# Designing a minibinder for a thioredoxin family protein

The target was a thioredoxin family protein from Gammaproteobacteria.

Target sequence: MKKTDSQRSHLQGATVEQTVSQPLKLIWFSAQWCGPCQHMAPIVEATADKYRNQIHTIKVDVNADPKLADDFQIRGIPTLVLMQDGAVIDRQVGATSQAELSQWLAQHLSNQQLPDQHLPAQQ

Starting binder sequence: SSDLREFLRFMRQLRRQIKELERMEKLAEGLGDPEKAEEYREMKEEGKKWYRKVVRKEARRRGMSPEELEELVEEQ

Every structure and binding effect described here came from a prediction model, and none was measured.

## Beside the target's Arg75

The first variant changed the binder's Val54 to Pro, in the second helix, where valine rested against the target's Arg75. It was predicted to bind more weakly than the starting design, which remained the template for further swaps. The model could not place it reliably, probably because proline lacks the backbone NH that a helix needs.

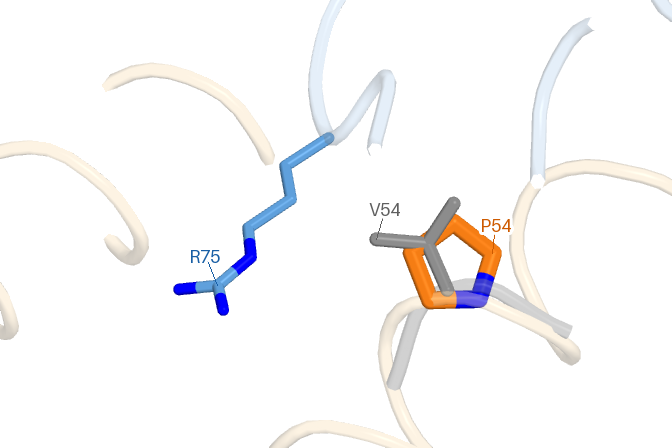
Val54 to Pro near the target's Arg75, with the old side chain in gray, the new one in orange and target residues in blue. These views use one predicted model apiece and draw its polar contacts as dashes; the description keeps to bonds found in a majority of the models.

Next came Phe7 to Pro in the binder's first helix, with Glu58 to Asp in the second. Phe7 lay against the target's Arg75, and Glu58 formed a salt bridge with it. Predicted binding was essentially unchanged, and neither swap was kept. Asp58 preserved the bridge, but Pro7 only grazed the arginine and the binder's Asp3 lost its own bridge there. The contacts did not explain why this cost so little.

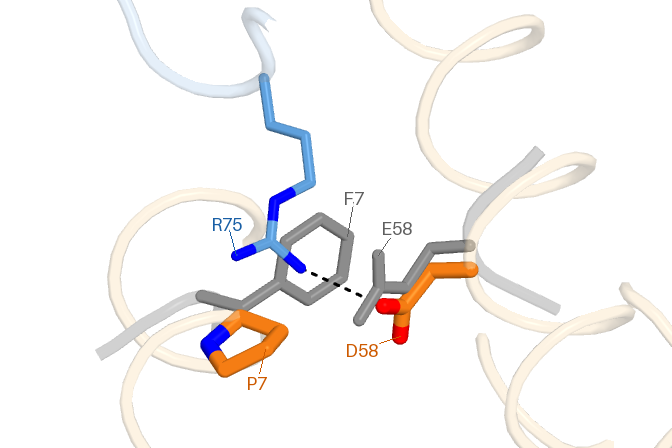
Phe7 to Pro and Glu58 to Asp, with the target's Arg75.

## Around the target's Trp33, Asn63 and Asp70

Leu14 to Ala was then paired with Glu46 to Phe. The binder's Leu14 leaned on the target's Trp33, while Glu46 hydrogen-bonded to the target's Asn63. This variant was much less likely to bind, by the model, and had no dependable position on the target. Shrinking a hydrophobic contact or replacing a polar partner with a bulky ring could each have been responsible.

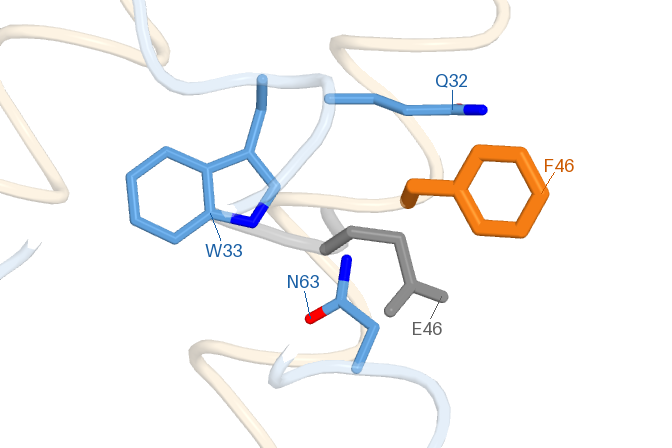
Glu46 to Phe, with the target's Gln32, Trp33 and Asn63.

Another variant combined Leu21 to Ile, at a contact with the target's Trp33, and Lys57 to Asp, where lysine just reached the target's Asp70. Predicted binding stayed about level, so the template stood. Ile21 still met Trp33, although the binder's Met43 lost touch with the target's Gln32. Asp57 put one negative charge near another, apparently tolerable where the original contact had been so faint.

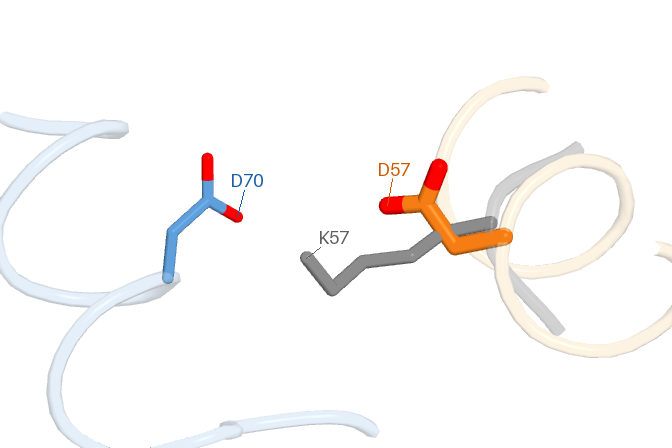
Lys57 to Asp, with the target's Asp70.

Met43 to Trp and Trp50 to Met both altered the second helix. Met43 touched the target's Gln32 and Trp33, and Trp50 spanned the target's Trp33, Val62, Ala69, Ile74 and Arg75. The pair was expected to hurt badly, and no convincing complex emerged. A flexible methionine may have been a poor substitute for a broad ring, though added bulk at 43 could also have mattered.

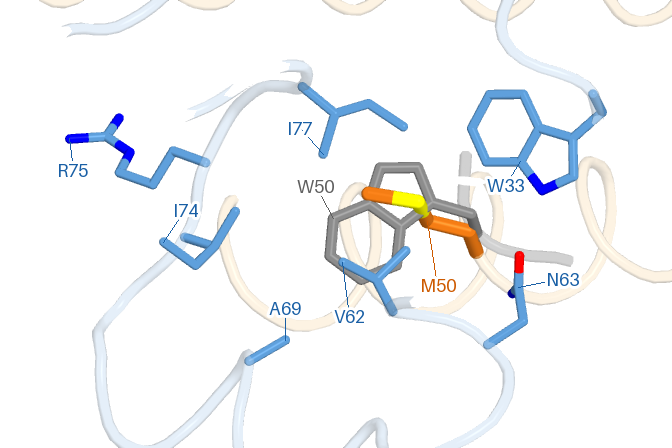
Trp50 to Met, with the target's Trp33, Val62, Asn63, Ala69, Ile74, Arg75 and Ile77.

The binder's Gln17 hydrogen-bonded to the backbone of the target's Gly35 and touched Pro36 beside it. Changing Gln17 to Val left predicted binding much the same and was not adopted. Val17 and the binder's Glu46 both picked up contact with the target's Trp33, perhaps offsetting the lost hydrogen bond.

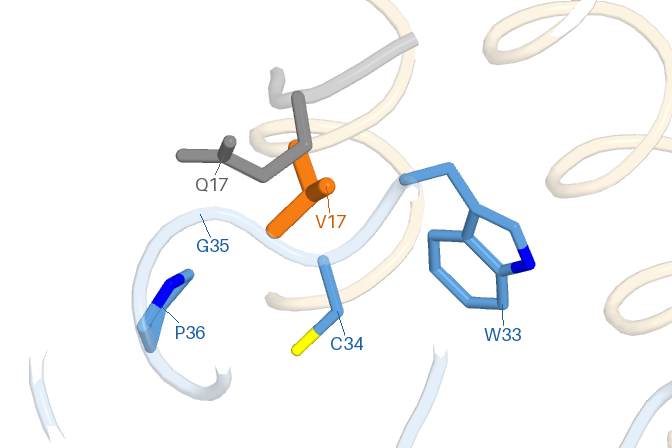
Gln17 to Val, with the target's Trp33, Cys34, Gly35 and Pro36.

## Contacts with the target's Arg75 and Trp33

Phe7 to Lys replaced the binder ring that lay along the target's Arg75. The variant was predicted to bind far more weakly, and its placement was uncertain. Since proline had been tolerated in an earlier pair, losing the ring seemed an incomplete explanation. Repulsion between lysine and arginine was the likelier problem.

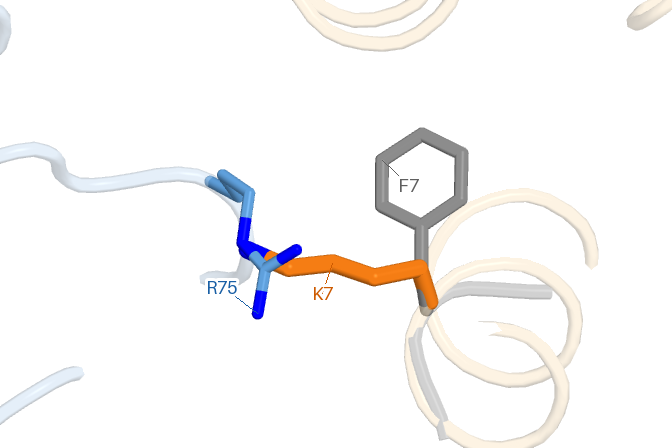
Phe7 to Lys near the target's Arg75, with the variant laid onto the earlier design's pose.

Gly47 to Ala added a methyl group in the binder's second helix, where glycine scarcely reached the target's Trp33. Predicted binding improved, and this variant became the template. Ala47 now sat against the tryptophan ring. The methyl probably filled a small gap, and alanine's preference for helices may also have steadied the binder.

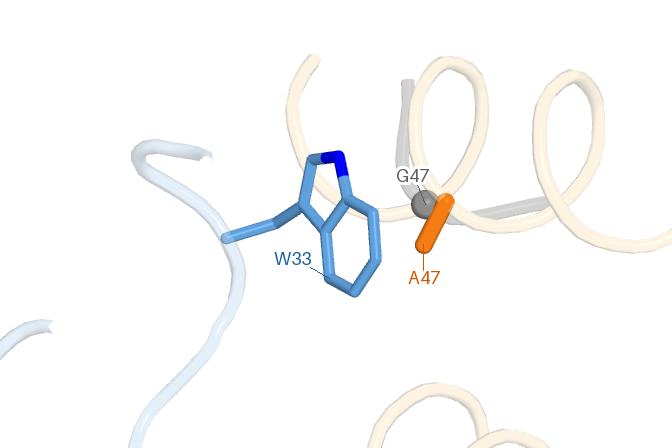
Gly47 to Ala, with the target's Trp33.

On that template, Phe7 to Trp enlarged the ring touching the target's Arg75. The swap was expected to hurt. Trp7 still contacted the arginine, but the binder's Trp50 and Val54 no longer did, and Trp50 lost a hydrogen bond to its backbone. The larger ring seemed to disturb a residue that both helices shared.

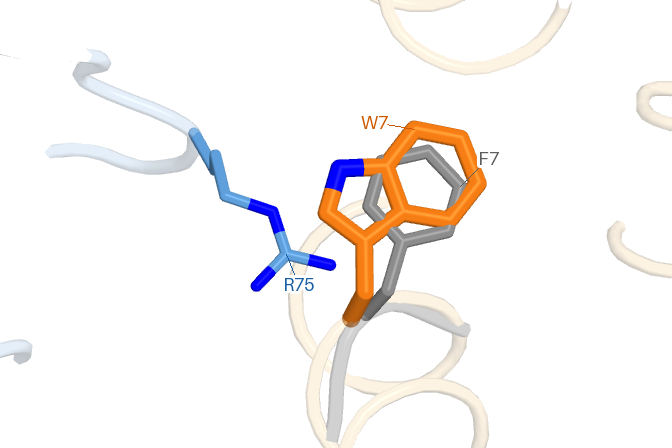
Phe7 to Trp, with the target's Arg75.

Phe7 to Tyr added only a hydroxyl at that same contact. Predicted binding was reduced, so phenylalanine stayed. Tyr7 hardly met the target's Arg75, and the same contacts from the binder's Trp50 and Val54 disappeared. This suggested little room for anything longer than phenylalanine.

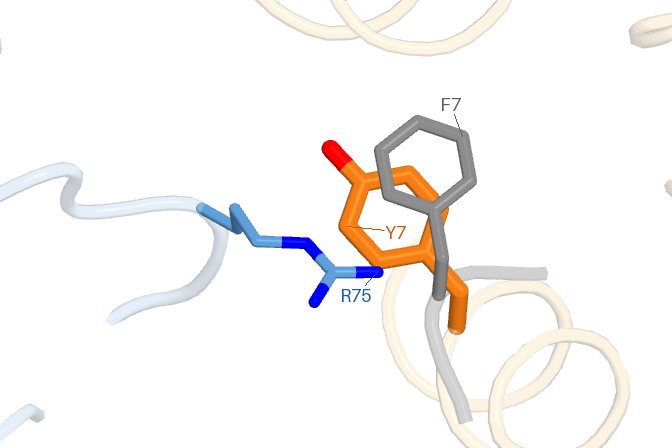
Phe7 to Tyr, with the target's Arg75.

## From the target's Asp70 to Trp33

Lys53 to His and Lys57 to Arg came together, one turn apart on the binder's second helix. In the template, both lysines formed salt bridges with the target's Asp70, and they hydrogen-bonded to the backbones of the target's Pro66 and Asp70, respectively. The variant was predicted to bind more tightly and became the template.

His53 nestled against Pro66 and Asp70, hydrogen-bonding to the latter. Arg57 kept the salt bridge, touched the target's Gln73 and hydrogen-bonded to the backbone of its Ile74. These flatter side chains plausibly added surface contact while still satisfying the acid, outweighing the loss of the binder's Glu58 bridge to the target's Arg75. Neither swap could be credited alone.

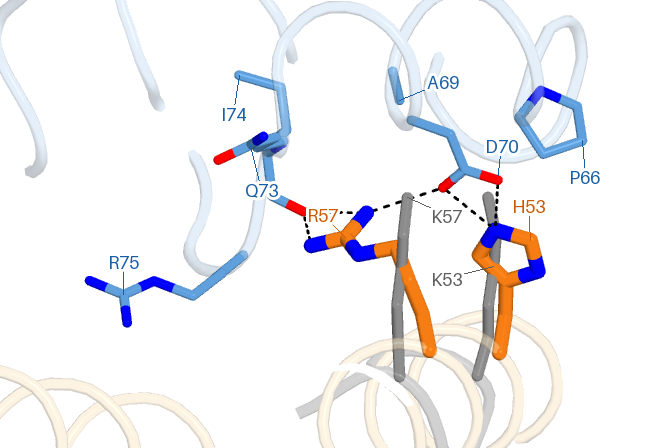
Lys53 to His and Lys57 to Arg, with the target's Pro66, Ala69, Asp70, Gln73, Ile74 and Arg75.

Ala47 to Val was combined with Trp50 to Leu. Both binder residues touched the target's Trp33, and Trp50 also reached its Val62, Ala69, Ile74 and the backbone of Arg75. Predicted binding was sharply reduced. Both replacements contacted only Trp33, and the binder's Glu46 lost a hydrogen bond to the target's Asn63. Leucine probably left much of the patch uncovered, while branched valine may have crowded a spot suited to a methyl.

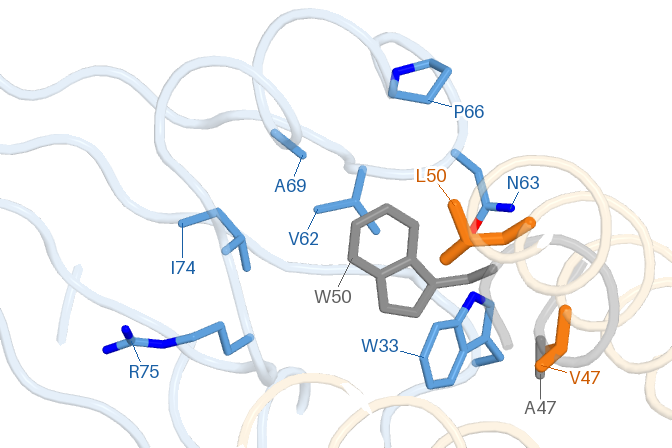
Ala47 to Val and Trp50 to Leu, with the target's Trp33, Val62, Asn63, Pro66, Ala69, Ile74 and Arg75.

Gln17 to Asn and Met43 to Tyr followed. The binder's Gln17 by then only brushed the target from Trp33 to Pro36, and Met43 lay against Trp33. The model found this variant about as likely to bind, and the template was retained. Asn17 made no lasting contact, while Tyr43 touched the target's Gln32 as well as Trp33. Both positions appeared tolerant, unless their effects canceled.

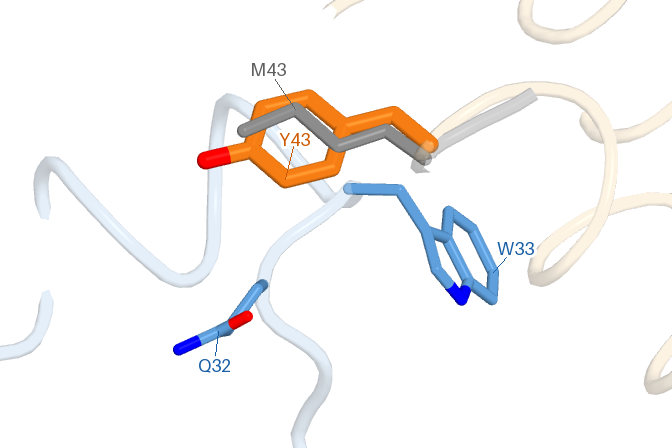
Met43 to Tyr, with the target's Gln32 and Trp33.

## The patch around the target's Val62

The next variant carried Leu27 to Glu and Trp50 to Tyr. The binder's Leu27 had no regular partner on the target, whereas Trp50 covered the target's Trp33, Val62, Ala69 and Ile74 and bonded to its Arg75 backbone. The pair was expected to help, and both swaps entered the template.

Tyr50 touched just Trp33 and Val62, but Arg75 gained contacts with the binder's Asp3 and Glu6 and regained the Glu58 salt bridge. The smaller ring may have let that region settle differently. Glu27 stayed off the interface, yet an effect on the binder's fold or charge could not be excluded.

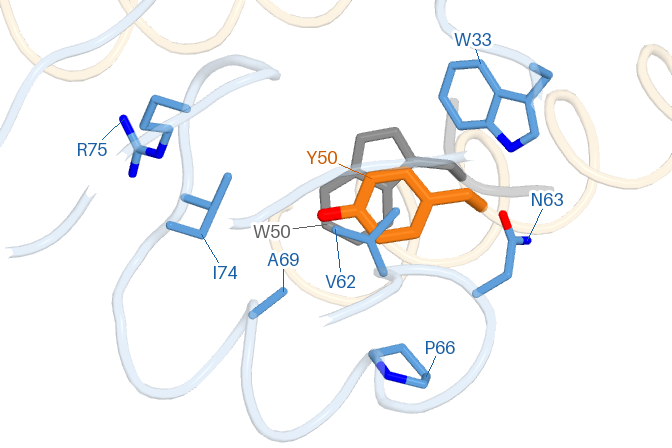
Trp50 to Tyr, with the target's Trp33, Val62, Asn63, Pro66, Ala69, Ile74 and Arg75.

Tyr50 to Phe removed the hydroxyl from the binder ring resting on the target's Trp33 and Val62. This variant was less likely to bind, by the model. Phe50 kept both partners, but the binder's Asp3 and Glu6 lost their new contacts with the target's Arg75. The hydroxyl evidently mattered, although no hydrogen bond to the target explained why.

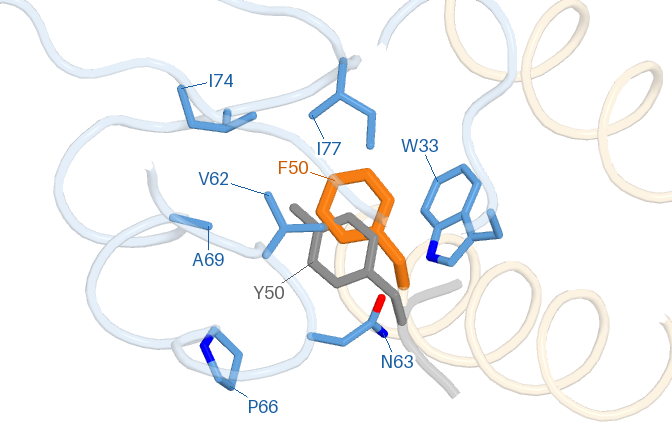
Tyr50 to Phe, with the target's Trp33, Val62, Asn63, Pro66, Ala69, Ile74 and Ile77.

## Across the target's Asp70, Trp33 and Asn63

Leu14 to Phe altered a binder contact with the target's Trp33, while Arg57 to Lys altered the salt bridge to its Asp70. The variant was predicted to bind much more weakly. Both new residues kept those partners, but the binder's Glu6 and Phe10 came away from the target's Arg75. Extra bulk at 14 may have shifted the first helix, though the lysine's share was unknown.

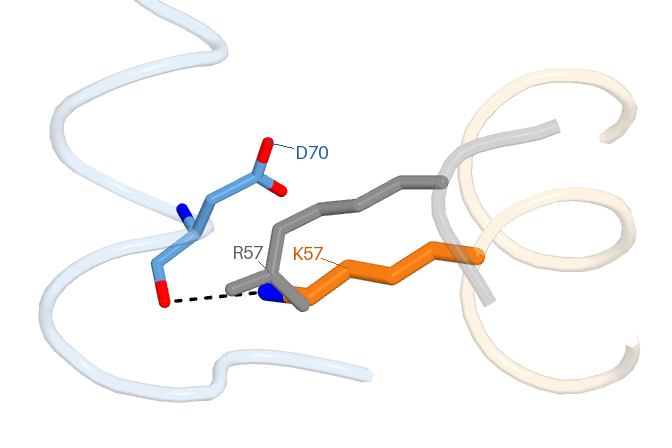
Arg57 to Lys, with the target's Asp70.

Ala47 to Val was tried with His53 to Arg. The binder's Ala47 touched the target's Trp33, and His53 met its Pro66 and Asp70. Predicted binding fell steeply. Val47 still reached Trp33 and Arg53 formed a salt bridge with Asp70, but the binder's Glu46 again lost a hydrogen bond to the target's Asn63. That loss accompanied both Val47 variants, suggesting crowding, although valine was never tested alone.

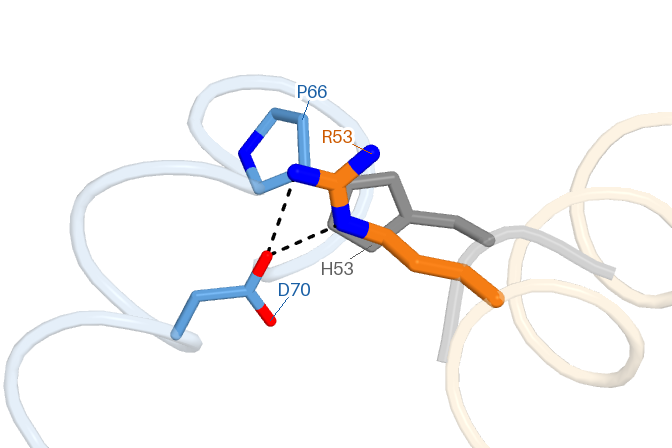
His53 to Arg, with the target's Pro66 and Asp70.

Tyr50 to Arg and Arg57 to Leu changed the binder's ring on the target's Trp33 and Val62 and its bridge to the target's Asp70. The model judged binding far less likely and found no trustworthy arrangement. The pair presumably mismatched both sites, offering charge to a hydrophobic patch and a hydrocarbon to an acid.

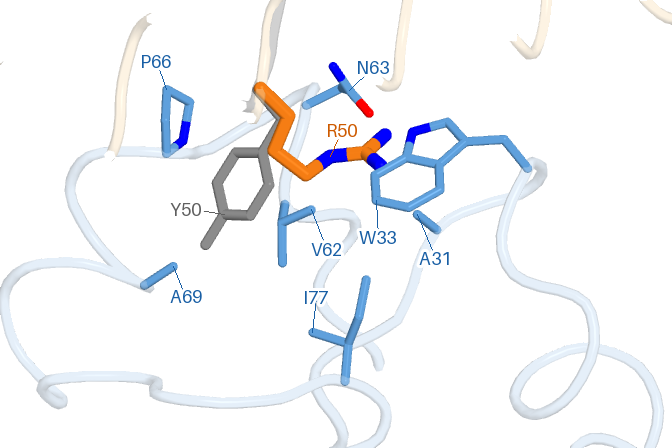
Tyr50 to Arg, laid onto the earlier design's pose, with the target's Ala31, Trp33, Val62, Asn63, Pro66, Ala69 and Ile77.

Leu21 to Asn was joined by Glu46 to Gln. The binder's Leu21 now only skimmed the target's Trp33, and Glu46 hydrogen-bonded to its Asn63. Predicted binding improved, and both swaps were kept. Asn21 lay against Trp33 and hydrogen-bonded to its backbone. Gln46 kept the bonds to Asn63 and fitted more snugly against it, while the binder's Tyr50 gained contact with the target's Pro66. Amides can both donate and accept hydrogen bonds, which may have suited these sites, but their contributions were not separated.

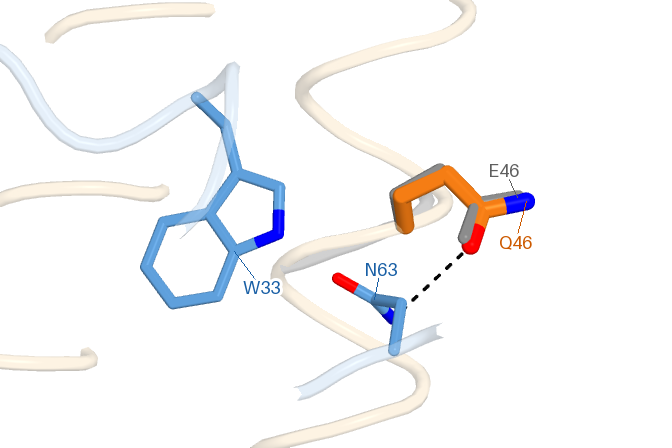
Glu46 to Gln, with the target's Trp33 and Asn63.

## The whole interface

That variant was the best overall, with a confidently modelled interface, and was predicted to bind far more tightly than the starting design. It carried Leu21 to Asn, Leu27 to Glu, Glu46 to Gln, Gly47 to Ala, Trp50 to Tyr, Lys53 to His and Lys57 to Arg.

Final binder sequence: SSDLREFLRFMRQLRRQIKENERMEKEAEGLGDPEKAEEYREMKEQAKKYYRHVVRREARRRGMSPEELEELVEEQ

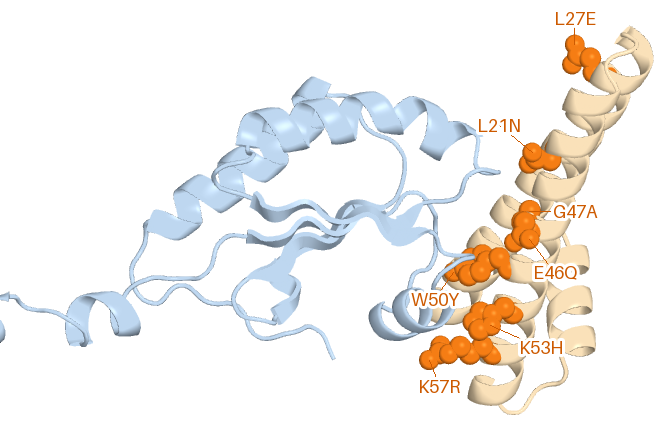
The final complex, with the target in pale blue, the binder in pale orange and side chains that differ from the start as orange spheres.

The predictions favored surrounding the target's Trp33 with closely fitted binder side chains: leucine at 14, methionine or possibly tyrosine at 43, a small alanine at 47 and tyrosine at 50, which also covered the target's Val62 and Pro66. Along the polar edges, they favored amides at binder positions 21 and 46, facing the target's Trp33 backbone and Asn63, and histidine at 53 with arginine at 57 for its Asp70. The target's Arg75 was best served by the binder's Phe7 and Phe10, with acids at 3 and 58.

The predictions argued against proline at binder position 54, and against lysine or an enlarged ring at 7. Variants with a nonaromatic residue at 50, valine at 47, or a smaller or bulkier residue at 14 also fared poorly, though each included a second swap. Across this surface, the model favored side chains that fitted their own site without displacing the contacts around them.